Nanobody mutations at the interface with ribonuclease VapC

The target is ribonuclease VapC from unclassified Candidatus Omnitrophota.

Target sequence: MTFLDTNVILRYFVWDDPVKGERARRLFARIHAGRERVMTSVLVVAEVVWVAESQYGYPKVKLIELLQRFLNTPNLEIDRKDLLLAAVNLFELQPIDFIDAYHAVLMQTLGIQQIYSYDTDFDHVAGLRRIEP

Starting nanobody, numbered sequentially along the chain: QVQLVESGGGLVQAGGSLRLSCAASGSITSNDPFGWYRQAPGKQRELVAAINGIDKTFYADSVKGRFTLSRDNAKNTVYLQMNSLKPEDTAVYYCNVDFSVDYWGQGTQVTVSS

Predicted structure:
Amino acid sequence: MTFLDTNVILRYFVWDDPVKGERARRLFARIHAGRERVMTSVLVVAEVVWVAESQYGYPKVKLIELLQRFLNTPNLEIDRKDLLLAAVNLFELQPIDFIDAYHAVLMQTLGIQQIYSYDTDFDHVAGLRRIEP
Amino acid sequence: QVQLVESGGGLVQAGGSLRLSCAASGSITSNDPFGWYRQAPGKQRELVAAINGIDKTFYADSVKGRFTLSRDNAKNTVYLQMNSLKPEDTAVYYCNVDFSVDYWGQGTQVTVSS
Repeated sequence: MTFLDTNVILRYFVWDDPVKGERARRLFARIHAGRERVMTSVLVVAEVVWVAESQYGYPKVKLIELLQRFLNTPNLEIDRKDLLLAAVNLFELQPIDFIDAYHAVLMQTLGIQQIYSYDTDFDHVAGLRRIEP
Repeated sequence: QVQLVESGGGLVQAGGSLRLSCAASGSITSNDPFGWYRQAPGKQRELVAAINGIDKTFYADSVKGRFTLSRDNAKNTVYLQMNSLKPEDTAVYYCNVDFSVDYWGQGTQVTVSS
């Protein structure tokens, strides 16, 4: 079991360094074949999305494609991958960023209905009440 | 599923030129990275040229100055312009887009005679 860090995932999907990109592609080929098992964290997924958007200018449609391909990679373990997949759906359907979508899904799972936030994007999420401090 | 079709290969004299095409079906966007690879008989497939999602290009040292990548997003097609061809450029050329791990085109043969 090996931990998969943000920069390897970015090399694979963005391929801004062809040498590292080709090495990452070969790693993902081994993962898909079941020759390697990897894990990562929700924080790494969040960082990948943020970097793809902020540094590489990926539009929302492309971010969703990246997320769907990455999260559906076989032999990849992520704690609460179910929440991440649900967050992708919410991210697609609502005008909120991916991190806010993840937190909305997390709150729903935990039965938490209120959030202290200055971000009016949460007003678009059904069943959630945004309050300011 | 994306399908890739390489074309434009053939037999050419040393010093000649060819333009390879890679037509993609499916969801290929202007931000998708892509690369051209080649495989000579009895050798491993090697990266020849690549372009990433921010239009930064890479060329193997053996082809720098002779090969040029381009893309036409309207036709969902990528190109490799090969000039000043040498016998050592003889290989089957493959494109790869979106970097799915087992996603390769069928290849196009390039043969450069002396």

All structures and mutation effects described here are computed predictions, not measurements.

Trial 1 makes N52->D in the binder's CDR2, where the asparagine rests against target W15. The variant is predicted to bind worse and has no reliable placement on the target. Aspartate is nearly the same shape as asparagine, so the likely cause is the added negative charge or the loss of a hydrogen bond donor.

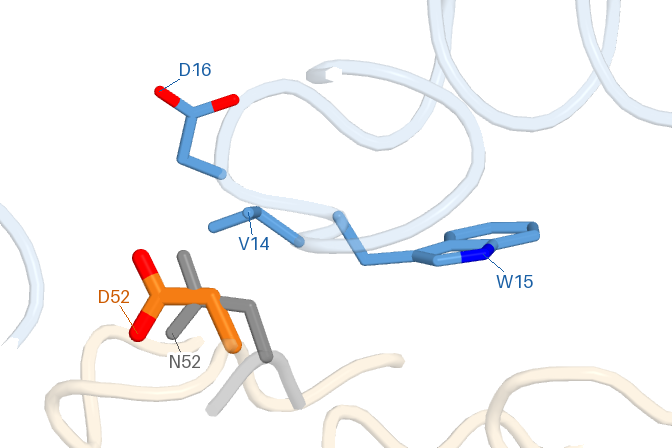
N52->D near target V14, W15 and D16, with the old side chain gray, the new one orange and the target blue. Dashes in these pictures mark polar contacts in a single prediction; the discussion ignores those that don't recur across predictions.

Trial 2 combines F58->Y in CDR2 with N96->E and D98->E in CDR3. In the starting design, which is still the reference, F58 touches target P18, N96 grazes target R25, and D98 forms a salt bridge with target R69. Predicted binding is about the same. The pose is too uncertain to show whether either glutamate reaches an arginine.

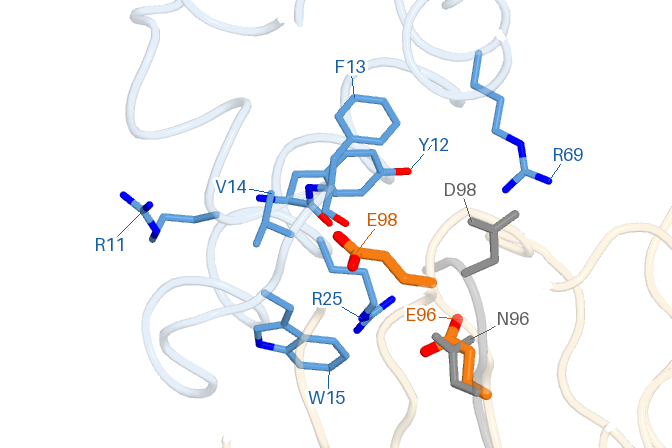
D98->E and N96->E, overlaid on the reference pose near target Y12, R25 and R69.

Trial 3 pairs F58->V with D98->G, changing the residues that meet target P18 and R69. The pair is computed to be neutral. V58 still reaches P18, G98 has no stable contact, and binder F99 gains target F13. The salt bridge appears dispensable, although the other changes could offset its loss.

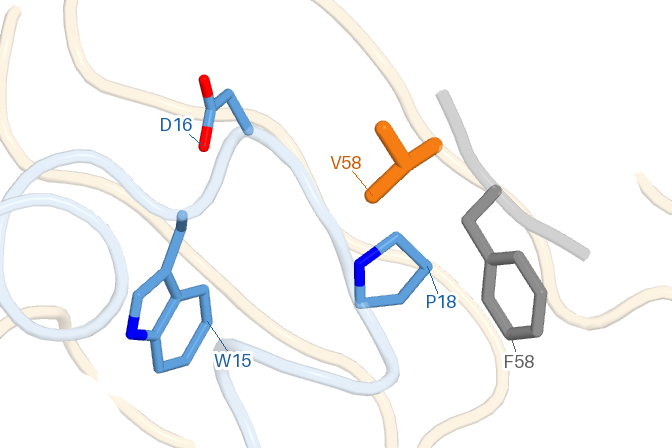
F58->V beside target W15, D16 and P18.

Trial 4 makes G53->S, F58->M and N96->G. Binder G53 and N96 only brush target V14 and R25, respectively, while F58 lies on target P18. Predicted binding again holds level. S53 makes a backbone hydrogen bond to target K62, and M58 stretches along target W15 through P18. These added contacts do not explain the flat result.

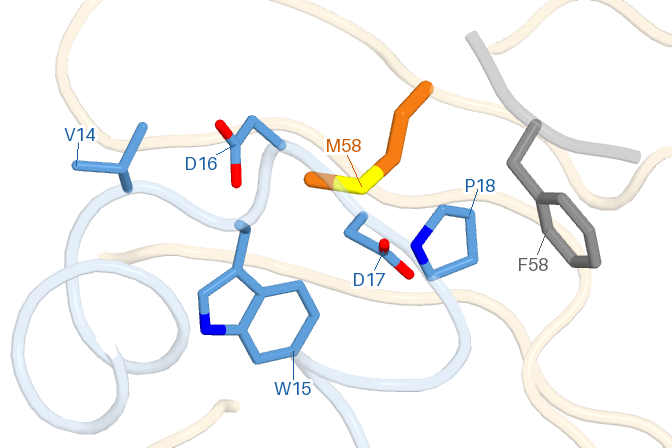
F58->M beside target W15, D16, D17 and P18.

Trial 5 introduces A50->Y, N52->Y and F99->W. Binder A50 has no consistent contact, while N52 and F99 both lean on target W15. This is a poorer predicted binder, with no dependable pose. Three larger side chains may crowd the surface around W15, but none can be blamed individually.

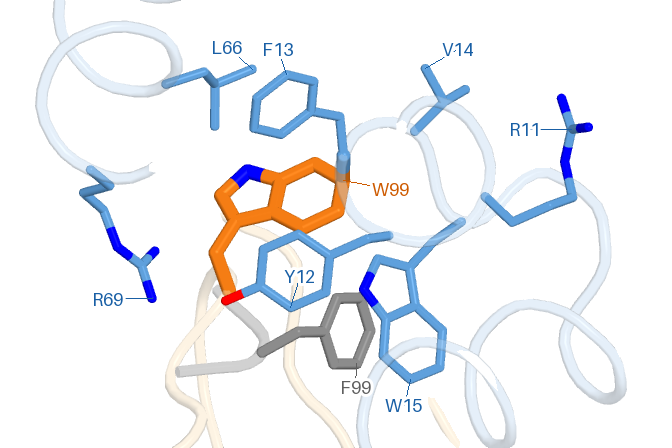
F99->W near target Y12, F13, W15 and R69.

Trial 6 tests F99->Y alone, changing the CDR3 ring that meets target W15. There is little change in predicted binding, and the starting design remains the reference. Y99 lies against target R69 instead, which suggests an exchange of one packing partner for another of similar value.

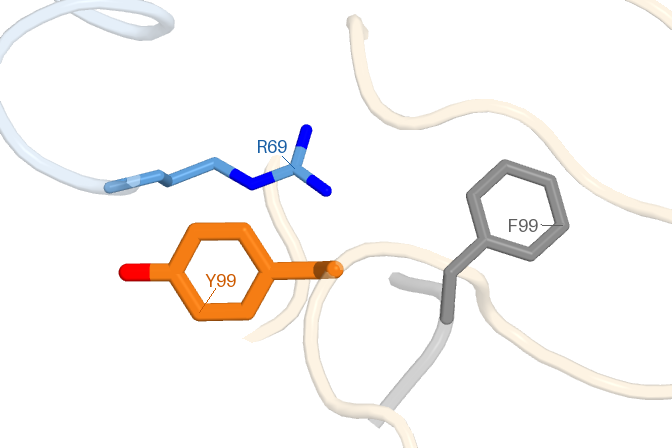
F99->Y beside target R69, with the old binder overlaid on the new pose.

Trial 7 makes D98->N and S100->P in CDR3. D98 holds the salt bridge to target R69, and S100 skims target Y12. The pair is computed to be favorable, and both mutations enter the reference. N98 packs against Y12, hydrogen bonds to its backbone and makes a backbone hydrogen bond to R69, while P100 touches both lightly. The amide's donor group or a stiffer loop could be responsible.

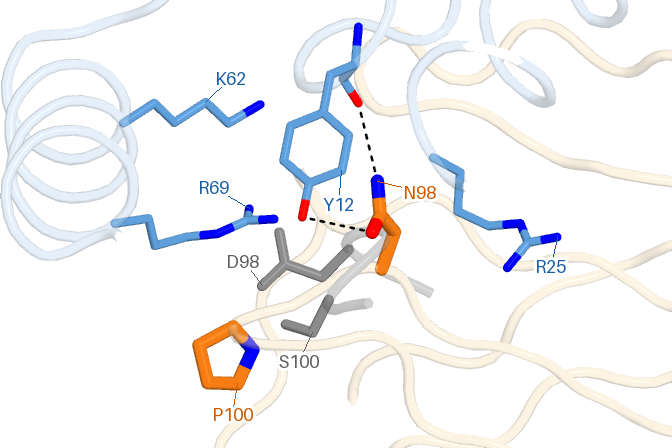
D98->N and S100->P near target Y12, R25 and R69.

Trial 8 adds a methyl group with G53->A, at a CDR2 glycine in faint contact with target V14 and K62. The variant is predicted to bind better and becomes the reference. A53 nestles against V14, their backbones share a hydrogen bond, and another backbone hydrogen bond reaches K62. Being less flexible than glycine, alanine probably steadies the loop in a shape that suits these bonds.

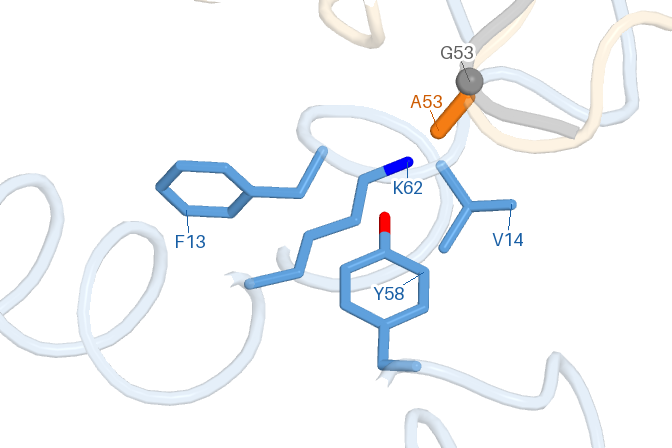
G53->A among target F13, V14, Y58 and K62.

Trial 9 makes P33->I in CDR1, where the proline sits against target W15. The result is a better predicted binder, and I33 is kept. It retains the W15 contact, while binder N31 gains target E65 and binder D102 gains target R25. A hydrogen bond with target Y12 passes from binder N98 to P100, and binder V101 loses its packing. The benefit may come from the interface resettling once proline's backbone constraint is lifted.

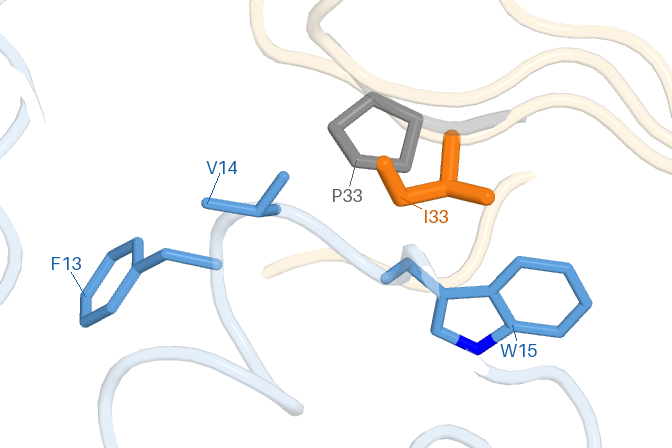
P33->I beside target F13, V14 and W15.

Trial 10 makes N31->K at a CDR1 asparagine that lies against target K62 and E65 and hydrogen bonds to the latter. The mutation is computed to be strongly unfavorable. K31 finds no stable partner, binder T29 lets go of E65, and binder I33 leaves target W15. Although lysine could in principle pair with E65, its length and charge probably fit poorly beside target K62 and R69.

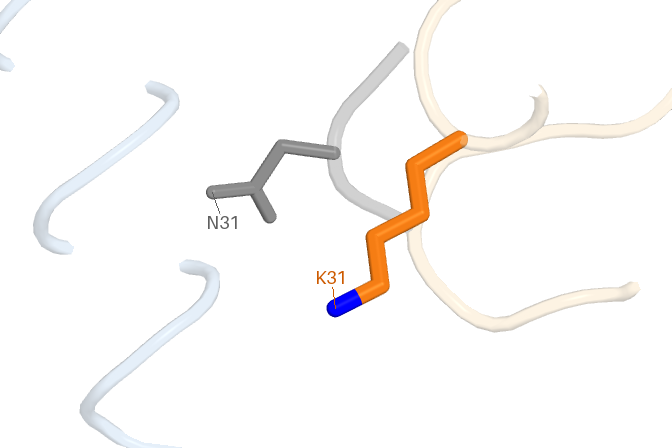
N31->K, with the old binder overlaid on the new pose and no target residue close enough to draw.

Trial 11 combines S30->D, F58->W and F99->K. In the reference, S30 grazes target K62, F58 covers target W15, D16 and P18, and F99 rests on target R69. The variant is predicted to bind about equally well and is not kept. D30 forms a salt bridge with K62 but sits near target E65, W58 retains only P18, and K99 brings a positive charge close to R69. Attraction and repulsion may roughly cancel.

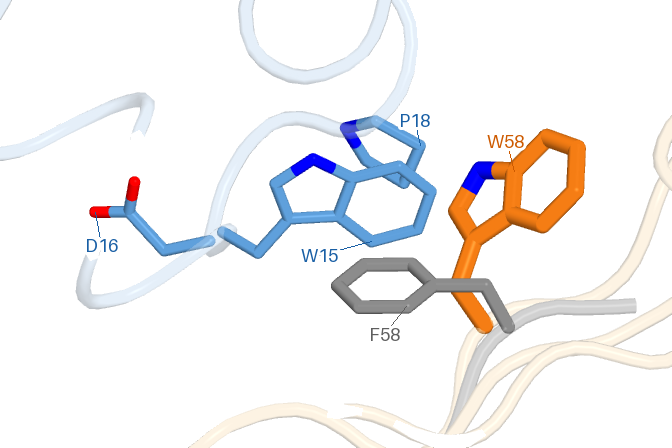
F58->W beside target W15, D16 and P18.

Trial 12 makes N31->T, F58->T and V101->G. N31 contacts target K62 and E65, F58 covers target W15, D16 and P18, and V101 has no lasting contact. This combination is predicted to bind better, and all three mutations carry forward. T31 extends its packing to target L66, T58 hydrogen bonds to the W15 backbone while keeping P18, and G101 brushes target Y12 and H32. Framework Y37 also gains a hydrogen bond to target R25. Compact residues may let the binder seat more closely, though their contributions are not separated.

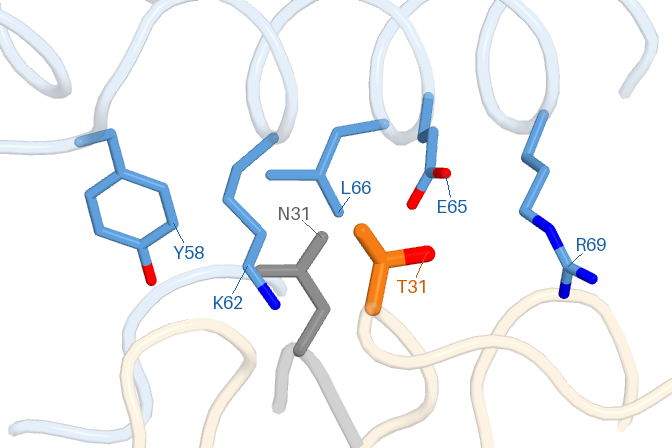
N31->T near target K62, E65, L66 and R69.

Trial 13 pairs S30->V with I33->W in CDR1. S30 now hydrogen bonds to target K62, and I33 fits against target F13 and W15. The pair yields a poorer predicted binder. V30 loses contact, W33 keeps only W15, and binder T31 stops packing against target K62 and E65. Either the missing serine hydroxyl or the bulk of tryptophan could displace the loop.

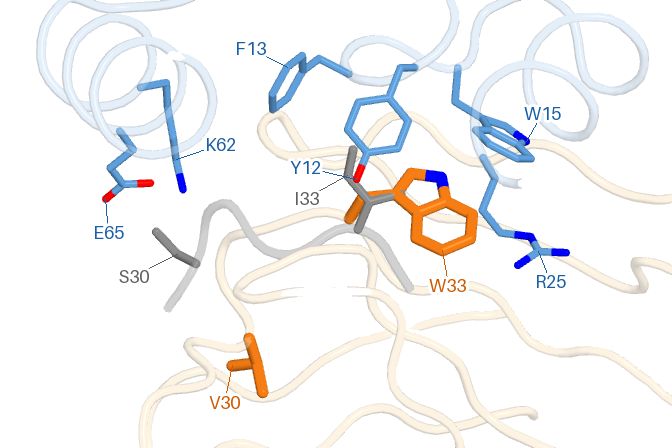
I33->W and S30->V near target F13, W15, K62 and E65.

Trial 14 makes T31->K, F99->Y and D102->N. T31 lies along target K62, E65 and L66, and F99 sits among target Y12, F13, L66, R69 and F70. D102 forms a salt bridge with target R25 and touches target A29. The variant is predicted to bind far worse. K31 disengages, Y99 keeps only R69, and N102 trades the salt bridge for a hydrogen bond. Trial 10 makes the lysine a likely contributor, but a hydroxyl in the largely nonpolar site around F99 and the lost charge pair may also matter.

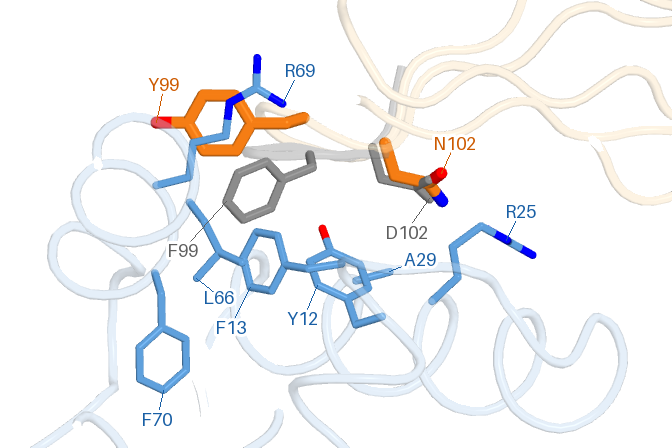
F99->Y and D102->N among target Y12, F13, R25, A29 and R69.

Trial 15 combines T31->I, D32->N and N52->G. T31 meets target K62, E65 and L66, and D32 forms a salt bridge with target R69. N52 hydrogen bonds to target Y58 and the target V14 backbone. Predicted binding is essentially unchanged, so the reference stands. I31 adds packing against R69, N32 hydrogen bonds to it, and G52 makes only glancing contacts. Gains in CDR1 may balance losses in CDR2.

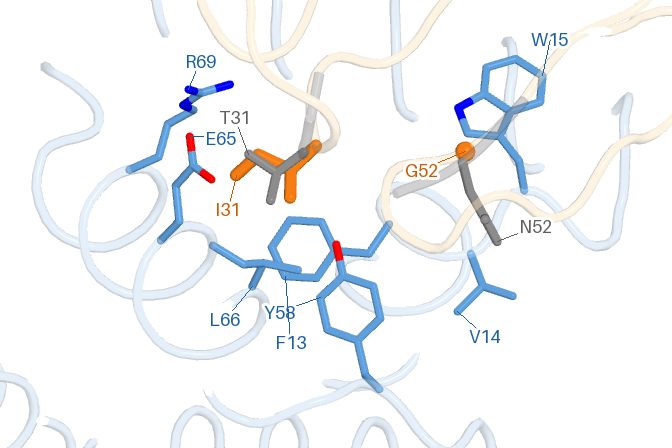
T31->I and N52->G near target V14, Y58, E65 and R69.

Trial 16 makes T29->E and N52->M. T29 rests on target R69, while N52 hydrogen bonds to target V14 and Y58. The outcome is a much poorer predicted binder, whose pose is too uncertain for contacts to explain it. Methionine may be too long for position 52 and cannot replace the amide's bonds, and E29 might be repelled by target E65.

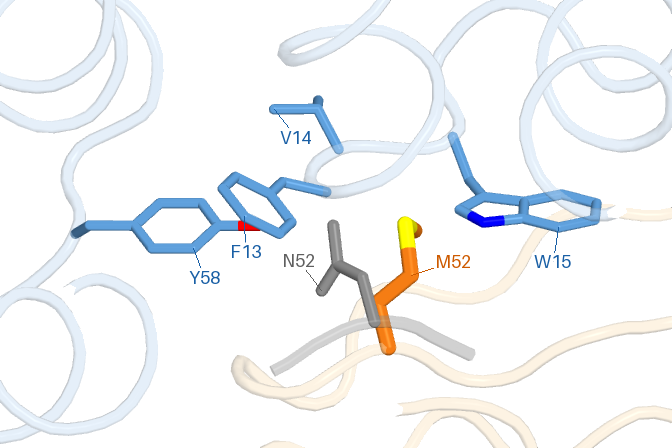
N52->M near target F13, V14, W15 and Y58.

Trial 17 makes A53->I and T58->L in CDR2. A53 has a backbone hydrogen bond to target K62, and T58 bonds to the target W15 backbone and touches target P18. Together they are computed to be unfavorable. I53 keeps its bond and adds packing against target Y58 and L66, while L58 simply leans on W15. Binder T29, T31 and I33 each lose a contact, suggesting that the extra bulk shifts CDR1, on top of the lost threonine hydrogen bond.

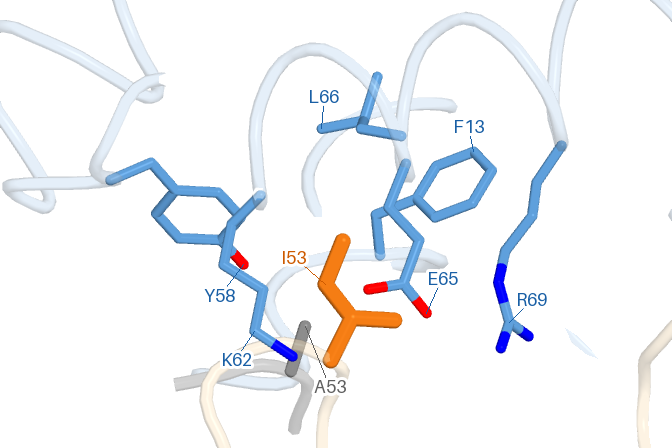
A53->I among target F13, Y58, K62 and L66.

Trial 18 pairs D32->N with P100->I. Both old residues meet target R69, D32 through a salt bridge and P100 through packing. The variant is predicted to bind better, and both mutations are kept. N32 only grazes R69, whereas I100 packs against it and makes backbone hydrogen bonds to target Y12 and R69. Binder T29 regains its hydrogen bond to target E65. Replacing proline frees a backbone NH, which may help CDR3 engage the target, but neither mutation is tested alone.

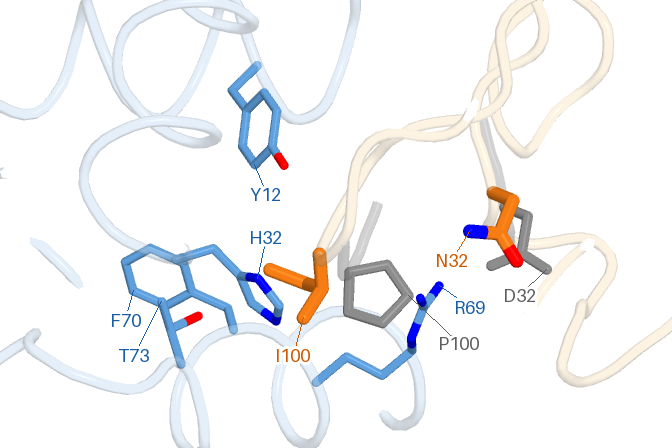
P100->I and D32->N near target Y12, H32, R69 and F70.

The design from trial 18 is the best overall and is predicted to bind far better than the start, with a confidently modelled interface. It carries N31->T, D32->N, P33->I, G53->A, F58->T, D98->N, S100->I (by way of proline) and V101->G.

Final sequence: QVQLVESGGGLVQAGGSLRLSCAASGSITSTNIFGWYRQAPGKQRELVAAINAIDKTTYADSVKGRFTLSRDNAKNTVYLQMNSLKPEDTAVYYCNVNFIGDYWGQGTQVTVSS

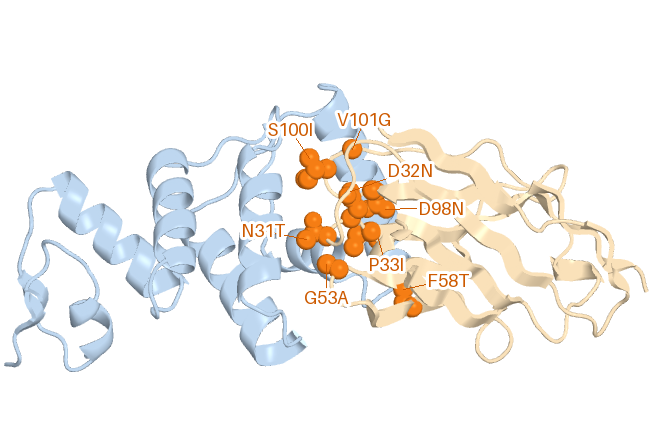
The final complex, with the target pale blue, the binder pale orange and side chains that differ from the start as orange spheres.

Against this target, the predictions favor compact, mostly uncharged side chains and loops that can make backbone hydrogen bonds. In CDR1, the small hydroxyl-bearing T29, S30 and T31 suit the mixed charges of target K62, E65 and R69. The patch at target W15 and P18 takes modest packing groups from binder I33, L47, A50 and T58. Near target V14, Y58 and K62, the favored binder residues are asparagine at 52 and alanine at 53.

In CDR3, the predictions favor the nonpolar ring of F99 among target Y12, F13, L66 and R69, with F99 and I100 making backbone hydrogen bonds to Y12 and R69. Target R25 is met by the acidic binder residue D102 together with N98 and framework Y37 and W104, and Y37 also bonds to target E22. Salt bridges to target R69 appear unnecessary.

The clearest things to avoid in the binder are lysine at 31 and aspartate at 52, each computed to be unfavorable alone. Large residues at 52 or 53 and tryptophan at 33 are also suspect, although they appear only alongside other mutations.